# Fitting a nanobody to an HNH endonuclease domain protein

The site on this target, an HNH endonuclease domain protein, mixes nonpolar side chains with acidic and basic ones across helices and a neighboring strand. Covering nonpolar surface is generally favorable, but taking water away from a charge or a backbone polar group is costly unless the binder supplies a new partner. A nanobody has to manage both with the same few loops.

Target sequence: MEMITTEVFTNELTNILNEAKLKGISYIDIQSRDLHIRVGGYPGKNHRMPTCCTVMKKMMKSRDYIINQPPKGLGATLVIRYYIE

Starting nanobody sequence: EVQLVESGGRLVRTGGSLRLSCAASGFTSDIKAMGWFRQAPGKEREVVAAIFLRNGGTWHADFVKGRFTISRDNAKNTVYLQMNSLKPEDTAVYYCAAGHLVGLAANAEYYDYWGQGTQVTVSS

This is the structural model for those sequences.
């Protein structure tokens, strides 16, 4: 069950962004804690928060920006605004 | 049609406990999260706790950690907020909310459906 990989976070973030596009909103703010909770395994001893944050940052486009950067860069408080095309 | 009905709010003493219920009906499979928010007079609505329906994962605001617990009964389609160690500053109208697209549990704008609210008053 705890097969939480880069692909799992990527798929869920992609799904969220696609749903936002279908609803016609211009941007969505996503927090790493919330994304990880949505996919499961957080909180917990086997969490993959650094992986979650890395995926979130890698999926940013030129207009997207970090609203809140956690002190260590890869924590549960990371919030990114993704603009929807 | 999605409908959310809160219950359980009342007057309690400081240090007391209270359990709020939110009965949900009309849910579709694309509802992703439910949450509890609160609004005190003159203040902005703030998130208290949220639960993600796919896996039951929960989130609680820092100001209620250790005191409040969100939970869900799938069989009854009901979400609860167990409130312990209540303080006067917890006095507020508490709202149940549900959303299709919740990228940020704390942001009320991502919740599409709202209950009418239930008053919780904590006396000194």
């Amino acid at each position: 069950m705890e097969m939480i990989t880069t692909e799992v976070f990527t798929n869920e973030l992609t799904n969220i962004l696609n749903e936002a596009k279908l609803k016609g909103i211009s941007y969505i703010d996503i927090q790493s804690r919330d994304l990880h909770i949505r996919v499961g395994g957080y909180p917990g001893k086997n969490h993959r928060m650094p992986t979650c944050c890395t995926v979130m940052k890698k999926m940013m486009k030129s207009r997207d920006y970090i609203i809140n950067q956690p002190p260590k860069g890869l924590g549960a408080t990371l919030v990114i605004r993704y603009y929807i095309e | 049609e999605v409908q959310l009905v809160e219950s359980g709010g009342r007057l309690v003493r400081t240090g007391g406990s209270l359990r709020l219920s939110c009965a949900a009906s009309g849910f579709t499979s694309d509802i992703k999260a439910m949450g509890w928010f609160r609004q005190a007079p003159g203040k902005e609505r703030e998130v208290v706790a949220a639960i993600f329906l796919r896996n039951g994962g929960t989130w609680h605001a820092d100001f209620v950690k250790g005191r409040f617990t969100i939970s869900r009964d799938n069989a009854k389609n009901t979400v609860y907020l167990q409130m312990n160690s209540l303080k006067p500053e917890d006095t507020a109208v508490y709202y149940c909310a549900a959303g299709h697209l919740v990228g940020l549990a704390a942001n009320a704008e991502y919740y599409d459906y709202w209950g009418q609210g239930t008053q919780v008053t904590v006396s000194s």

All structures and binding outcomes here come from computation, and none has been measured. Residues are numbered sequentially along each chain, not by an antibody scheme. Each trial alters the parent sequence, meaning the best design so far, and is compared with it. At the start, the binder meets the target through its CDR2 and CDR3 loops.

## 1. H100Y

Binder H100, in CDR3, rests against target K23 and is replaced by tyrosine. The variant ranks worse and cannot be placed reliably on the target. A larger neutral ring may be a poor fit beside this lysine.

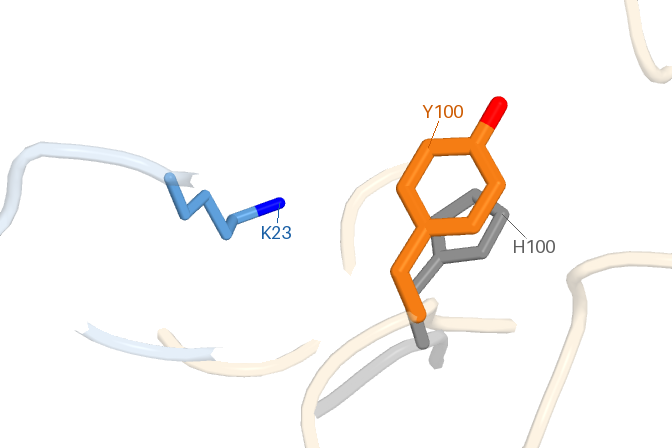
H100Y beside target K23, with the old side chain gray, the new one orange and the target's residues blue. Each close-up shows one of several predicted models, with close polar atoms joined by dashes; the text goes by what most predictions agree on, which may be fewer bonds.

## 2. V102E

Binder V102, in CDR3, hydrogen bonds through its backbone to target R38. With glutamate here, predicted affinity falls sharply, and no dependable complex emerges. Glutamate has the same backbone groups, so its side chain's charge or shape is the likely problem.

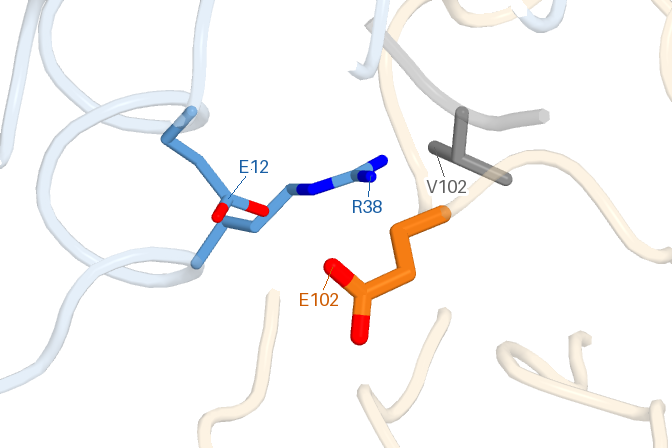
V102E with target E12 and R38.

## 3. F52H

In CDR2, binder F52 lies against the target's helical residues D34, I37 and R38. Substituting histidine is expected to reduce affinity greatly, and the binding geometry becomes uncertain. The smaller, more polar ring probably covers I37 and the hydrocarbon part of R38 less well.

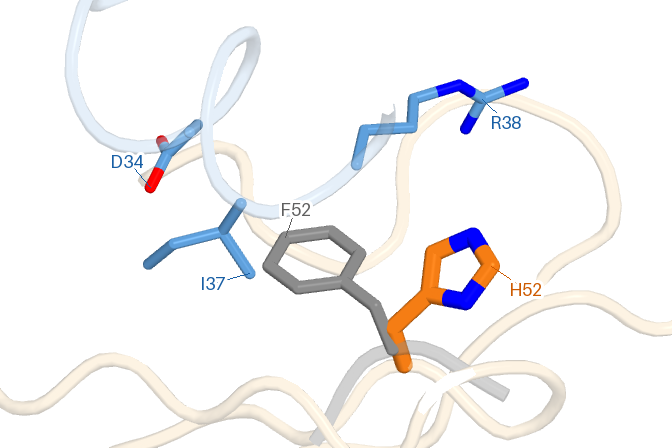
F52H with target D34, I37 and R38.

## 4. V102Q

Glutamine now replaces binder V102, whose backbone bonds to target R38. Computed binding goes down steeply, with no convincing placement of the nanobody. Because glutamine is neutral, charge alone cannot explain both results here. The position may need a compact, nonpolar side chain.

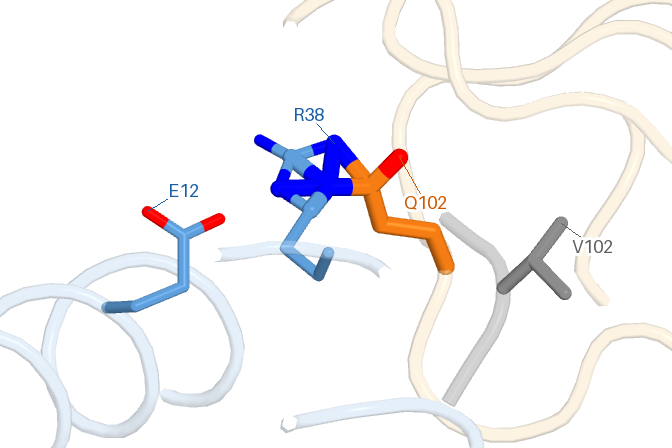
V102Q with target E12 and R38.

## 5. L101F and Y110D

Both substitutions are in CDR3. Binder L101 touches target I16, E19, A20, K23 and I28, while binder Y110 touches I28 and hydrogen bonds to the target backbone at D29. The pair ranks far worse and gives no trustworthy structure. Phenylalanine could crowd the patch, and aspartate could leave I28 uncovered, but their effects cannot be separated.

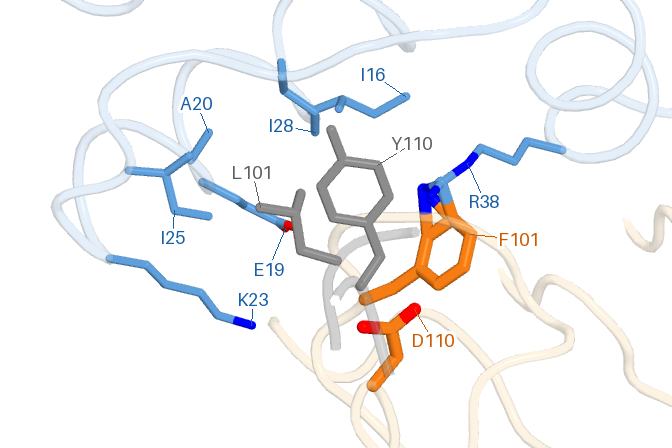
L101F and Y110D with target residues including I16, E19, A20, K23 and I28.

## 6. N55S and A105G

Binder N55, in CDR2, hydrogen bonds to the backbone of target I37, and the backbone of binder A105, in CDR3, bonds to target D34. With serine and glycine in their places, predicted affinity is about the same, so the parent sequence stays.

S55 bonds to the backbones of target I37 and R38, while G105 makes no lasting contact. Among other changes, binder W59 gains a hydrogen bond to target D34 and binder R54 loses one to target R38. The gains and losses may roughly cancel.

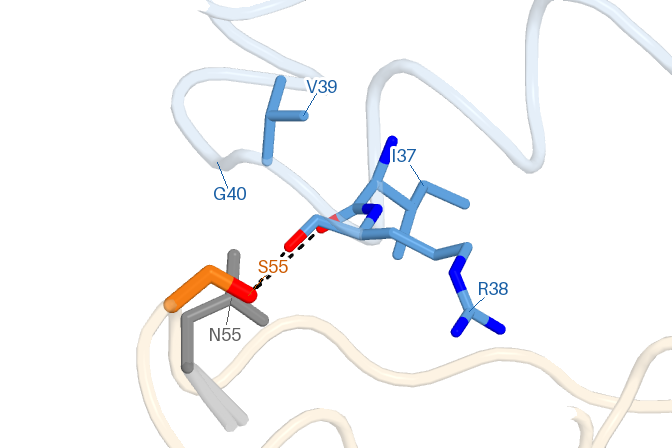
N55S with target I37, R38, V39 and G40.

## 7. H100E

Binder H100, which leans on target K23, becomes glutamate. Predicted affinity rises, and H100E enters the parent sequence. E100 forms a salt bridge with K23. Pairing opposite charges probably offers something that neither histidine nor tyrosine provides here.

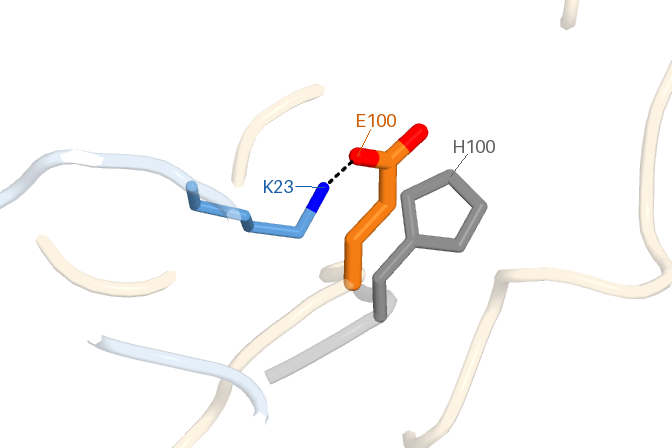
H100E with target K23.

## 8. L101H

Histidine replaces binder L101, which covers target I16, E19, A20, K23 and I28. The design ranks far worse, and its position on the target is unresolved. Much of this patch is hydrocarbon, so a flat, polar ring plausibly suits it less well than leucine.

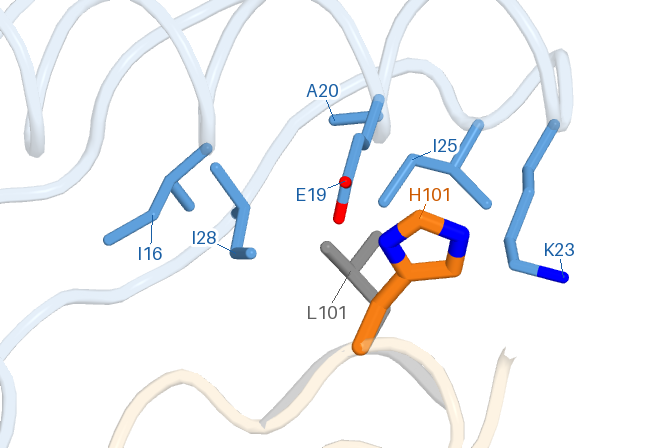
L101H, with the variant laid onto the earlier design's pose, near target I16, E19, A20, K23, I25 and I28.

## 9. E100N

Binder E100, the salt bridge partner of target K23, becomes asparagine. This is expected to reduce affinity substantially. N100 only grazes target E19, and the binder also loses contacts with target Q31, D34 and R38. The charge pair may help hold the wider interface in place in this parent sequence.

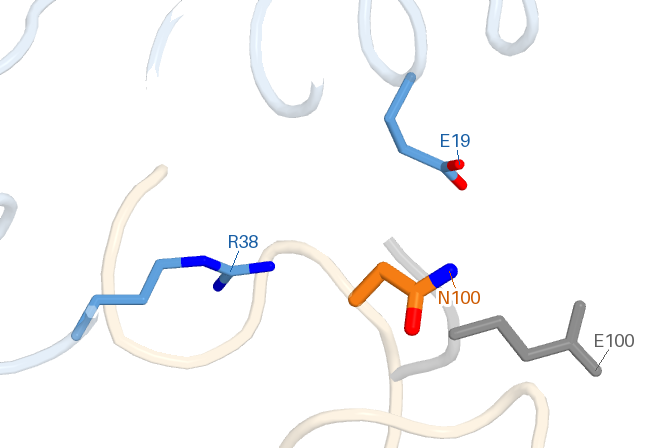
E100N, with the old binder laid onto the new pose, near target E19 and R38.

## 10. G103W

Binder G103, in CDR3, shares a backbone-to-backbone hydrogen bond with target Q31. With tryptophan there, computed binding drops a long way, and no reliable arrangement is found. Glycine permits close approach and unusual backbone angles, either of which a bulky side chain could prevent.

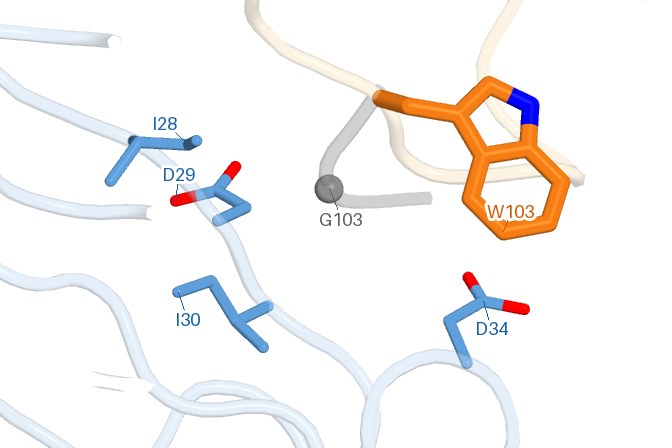
G103W with target I28, D29, I30 and D34.

## 11. F52Y and A105L

Binder F52 touches target D34, I37 and R38, and binder A105 bonds to D34 through its backbone. Changing them to tyrosine and leucine is expected to enhance affinity, and both substitutions join H100E in the parent sequence.

Y52 stays against I37 and R38 and adds a hydrogen bond to the D34 backbone. L105 keeps its backbone bond and also presses against D34, although binder G103 loses its bond to target Q31. The added hydroxyl and the extra buried surface could each help, and neither can be credited alone.

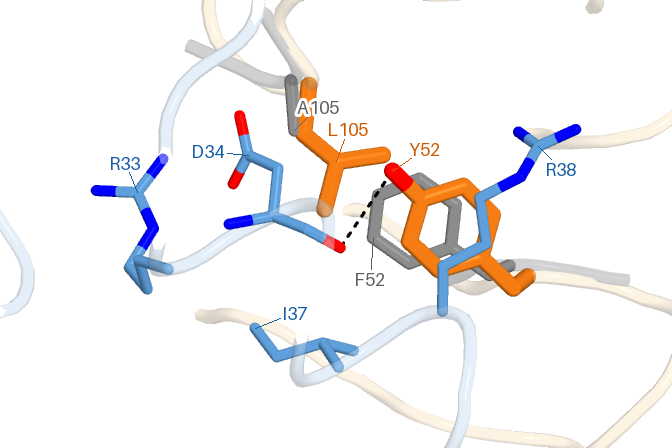
F52Y and A105L with target R33, D34, I37 and R38.

## 12. Y110W

Binder Y110, which covers target I28 and bonds to the backbone of target D29, becomes tryptophan. Predicted affinity falls. The nanobody shifts, with W110 now against target E19, A20, K23 and I25, while binder Y52 and W59 lose contacts. The larger ring seems unable to reproduce tyrosine's fit at the strand, and moving it may come at CDR2's expense.

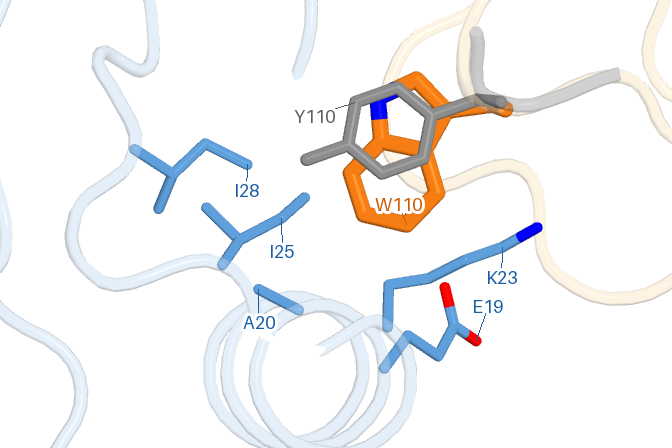
Y110W, with the old binder laid onto the new pose, near target E19, A20, K23, I25 and I28.

## 13. L104D

Binder L104, in CDR3, lies along the target strand at D29, I30 and Q31. Aspartate in its place ranks far worse. D104 makes a salt bridge with target R33 but also sits close to negatively charged target D34, and binder Y52 loses its hydrogen bond. Repulsion and lost nonpolar contact probably outweigh the new charge pair.

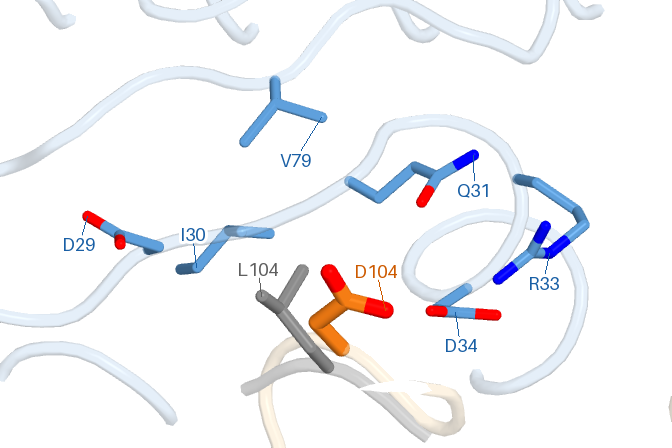
L104D with target D29, I30, Q31, R33, D34 and V79.

## 14. Y52G

Glycine replaces binder Y52, which bonds to the backbone of target D34 and rests on I37 and R38. Computed binding goes down sharply. G52 has no persistent contact, and binder N55 moves its hydrogen bond from target I37 to V39. Together with F52H, this suggests that the helix favors a large, mostly nonpolar ring here.

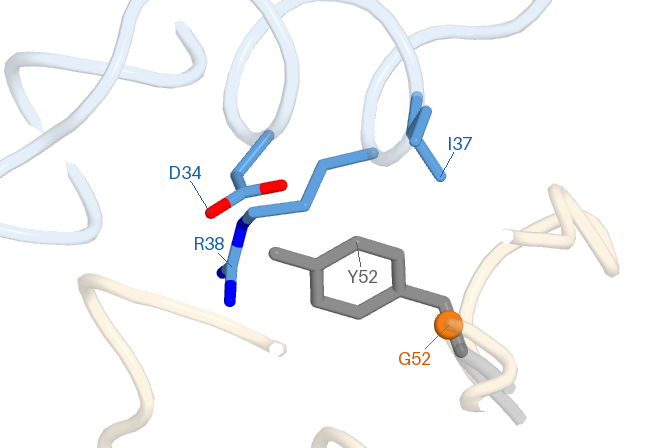
Y52G with target D34, I37 and R38.

## 15. A106L

Binder A106, in CDR3, only brushes target R33 and is changed to leucine. The variant ranks better, and A106L is carried into the parent sequence. L106 settles against target Q31 and D34 and bonds to D34 through its backbone, so the longer side chain probably fills unused space.

The interface also rearranges. Binder V102 gains a backbone bond to target E19, and binder Y52 switches from the backbone of D34 to its side chain. The gain comes even though binder E100 and R54 lose salt bridges to target K23 and E12, respectively, and binder K32 approaches the like charge of target R38.

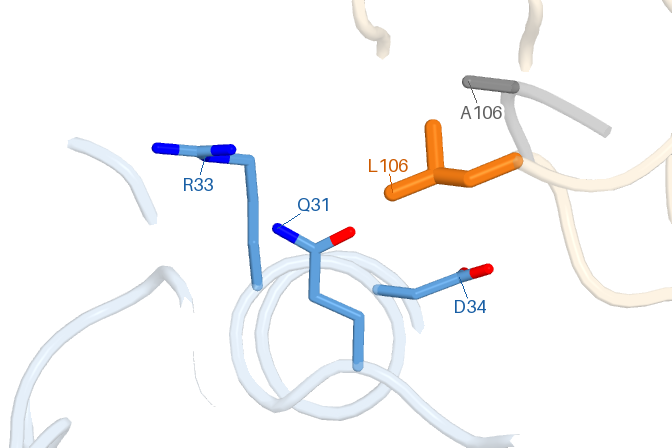
A106L with target Q31, R33 and D34.

## 16. L106S

Serine replaces binder L106, which contacts target Q31 and D34. The substitution is expected to reduce affinity. S106 does not engage the target steadily, binder Y52 loses its bond to D34, and binder K32 loses a salt bridge to target E19, though binder E100 pairs with target K23 again. Both alanine and serine trail leucine, which points to a role for nonpolar bulk.

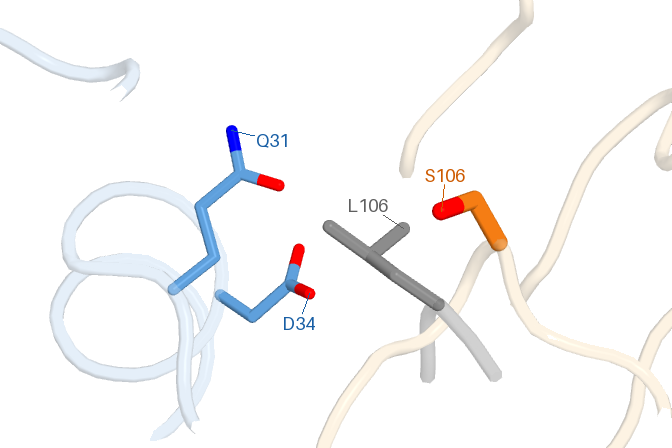
L106S with target Q31 and D34.

## 17. D112Y

In the current parent sequence, binder D112 of CDR3 holds the salt bridge to target K23. When it becomes tyrosine, predicted affinity falls steeply. Y112 finds no stable partner, and binder V102 and G103 lose backbone bonds to target E19 and R38. Binder E100 regains K23 without making up the loss, which suggests that D112 also helps position the loop.

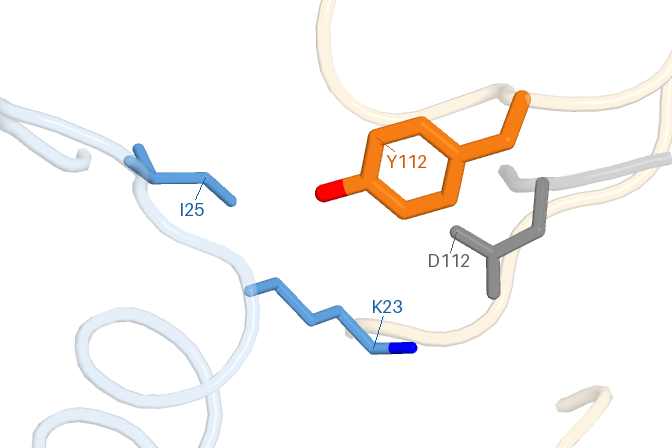
D112Y with target K23 and I25.

## 18. V102L

Binder V102 now nestles among target E19, A20, K23 and I28, with backbone bonds to E19 and R38. Leucine here ranks far worse. L102 touches the same patch plus target I16, but its bond to E19 disappears, as do backbone bonds from binder G103 and L106. One extra carbon may be enough to displace the loop, even as the side chain reaches more of the target.

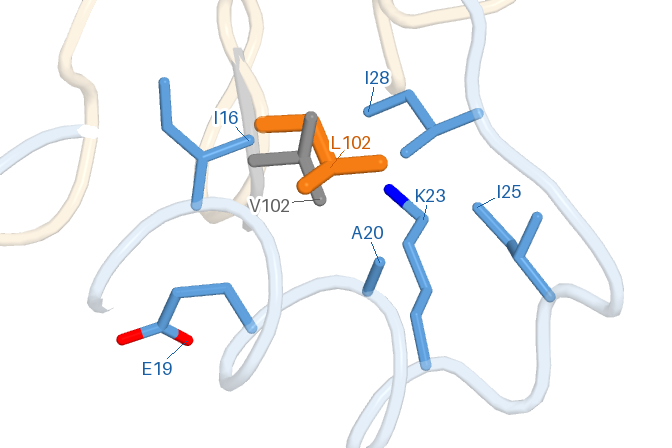
V102L with target I16, E19, A20, K23, I25 and I28.

## 19. V102F

Phenylalanine replaces binder V102 in the same patch of target E19, A20, K23 and I28. Computed binding goes down greatly, and the complex cannot be modelled with confidence. Charged, polar, aliphatic and aromatic replacements have all ranked far below valine, so its small, branched shape is probably what matters.

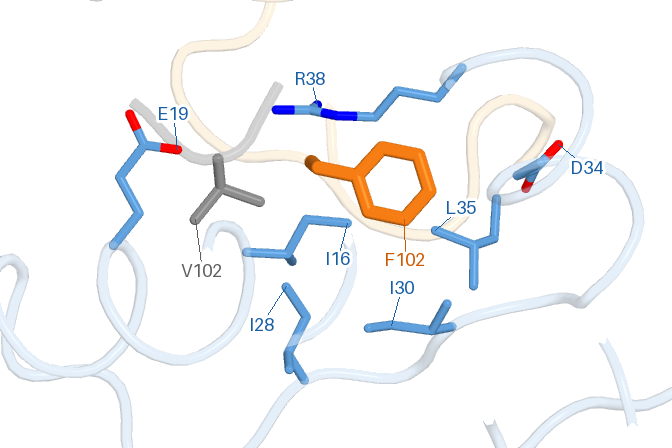
V102F with target I16, E19, I28, I30, D34, L35 and R38.

## What the target wants from a binder

The best design overall comes from trial 15 and carries F52Y, H100E, A105L and A106L. It ranks far better than the start, and its interface is predicted with confidence.

Final sequence: EVQLVESGGRLVRTGGSLRLSCAASGFTSDIKAMGWFRQAPGKEREVVAAIYLRNGGTWHADFVKGRFTISRDNAKNTVYLQMNSLKPEDTAVYYCAAGELVGLLLNAEYYDYWGQGTQVTVSS

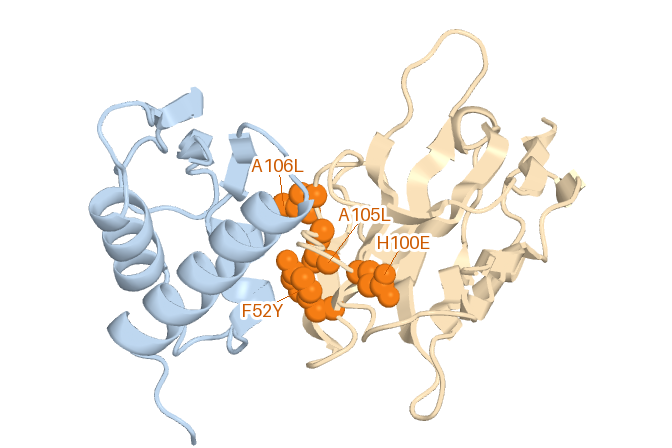
The whole final complex, with the target pale blue, the binder pale orange and the side chains that differ from the start as orange spheres.

The predictions favor a closely fitted aliphatic stretch in CDR3. In the final model, binder L101 meets target E19, L22 and K23, binder V102 sits at target A20 and I28, and binder L104 covers target I16, I28 and D34. Glycine is preferred to tryptophan at binder position 103, and tyrosine at 110 links the loop to the target strand.

Along the target helix bearing D34, I37 and R38, the predictions favor tyrosine or phenylalanine at binder position 52 and leucine at 106. Leucine at 105 is supported only in combination with Y52. Target K23 calls for an acidic partner, supplied by binder E100 in earlier designs and by D112 in the final one.

The predictions argue against enlarging binder V102, placing histidine at 52 or 101, shrinking 52 or 106, swapping Y110 for tryptophan, or neutralizing the acid paired with target K23. They also disfavor aspartate at binder position 104, where a new salt bridge comes with a like charge next door.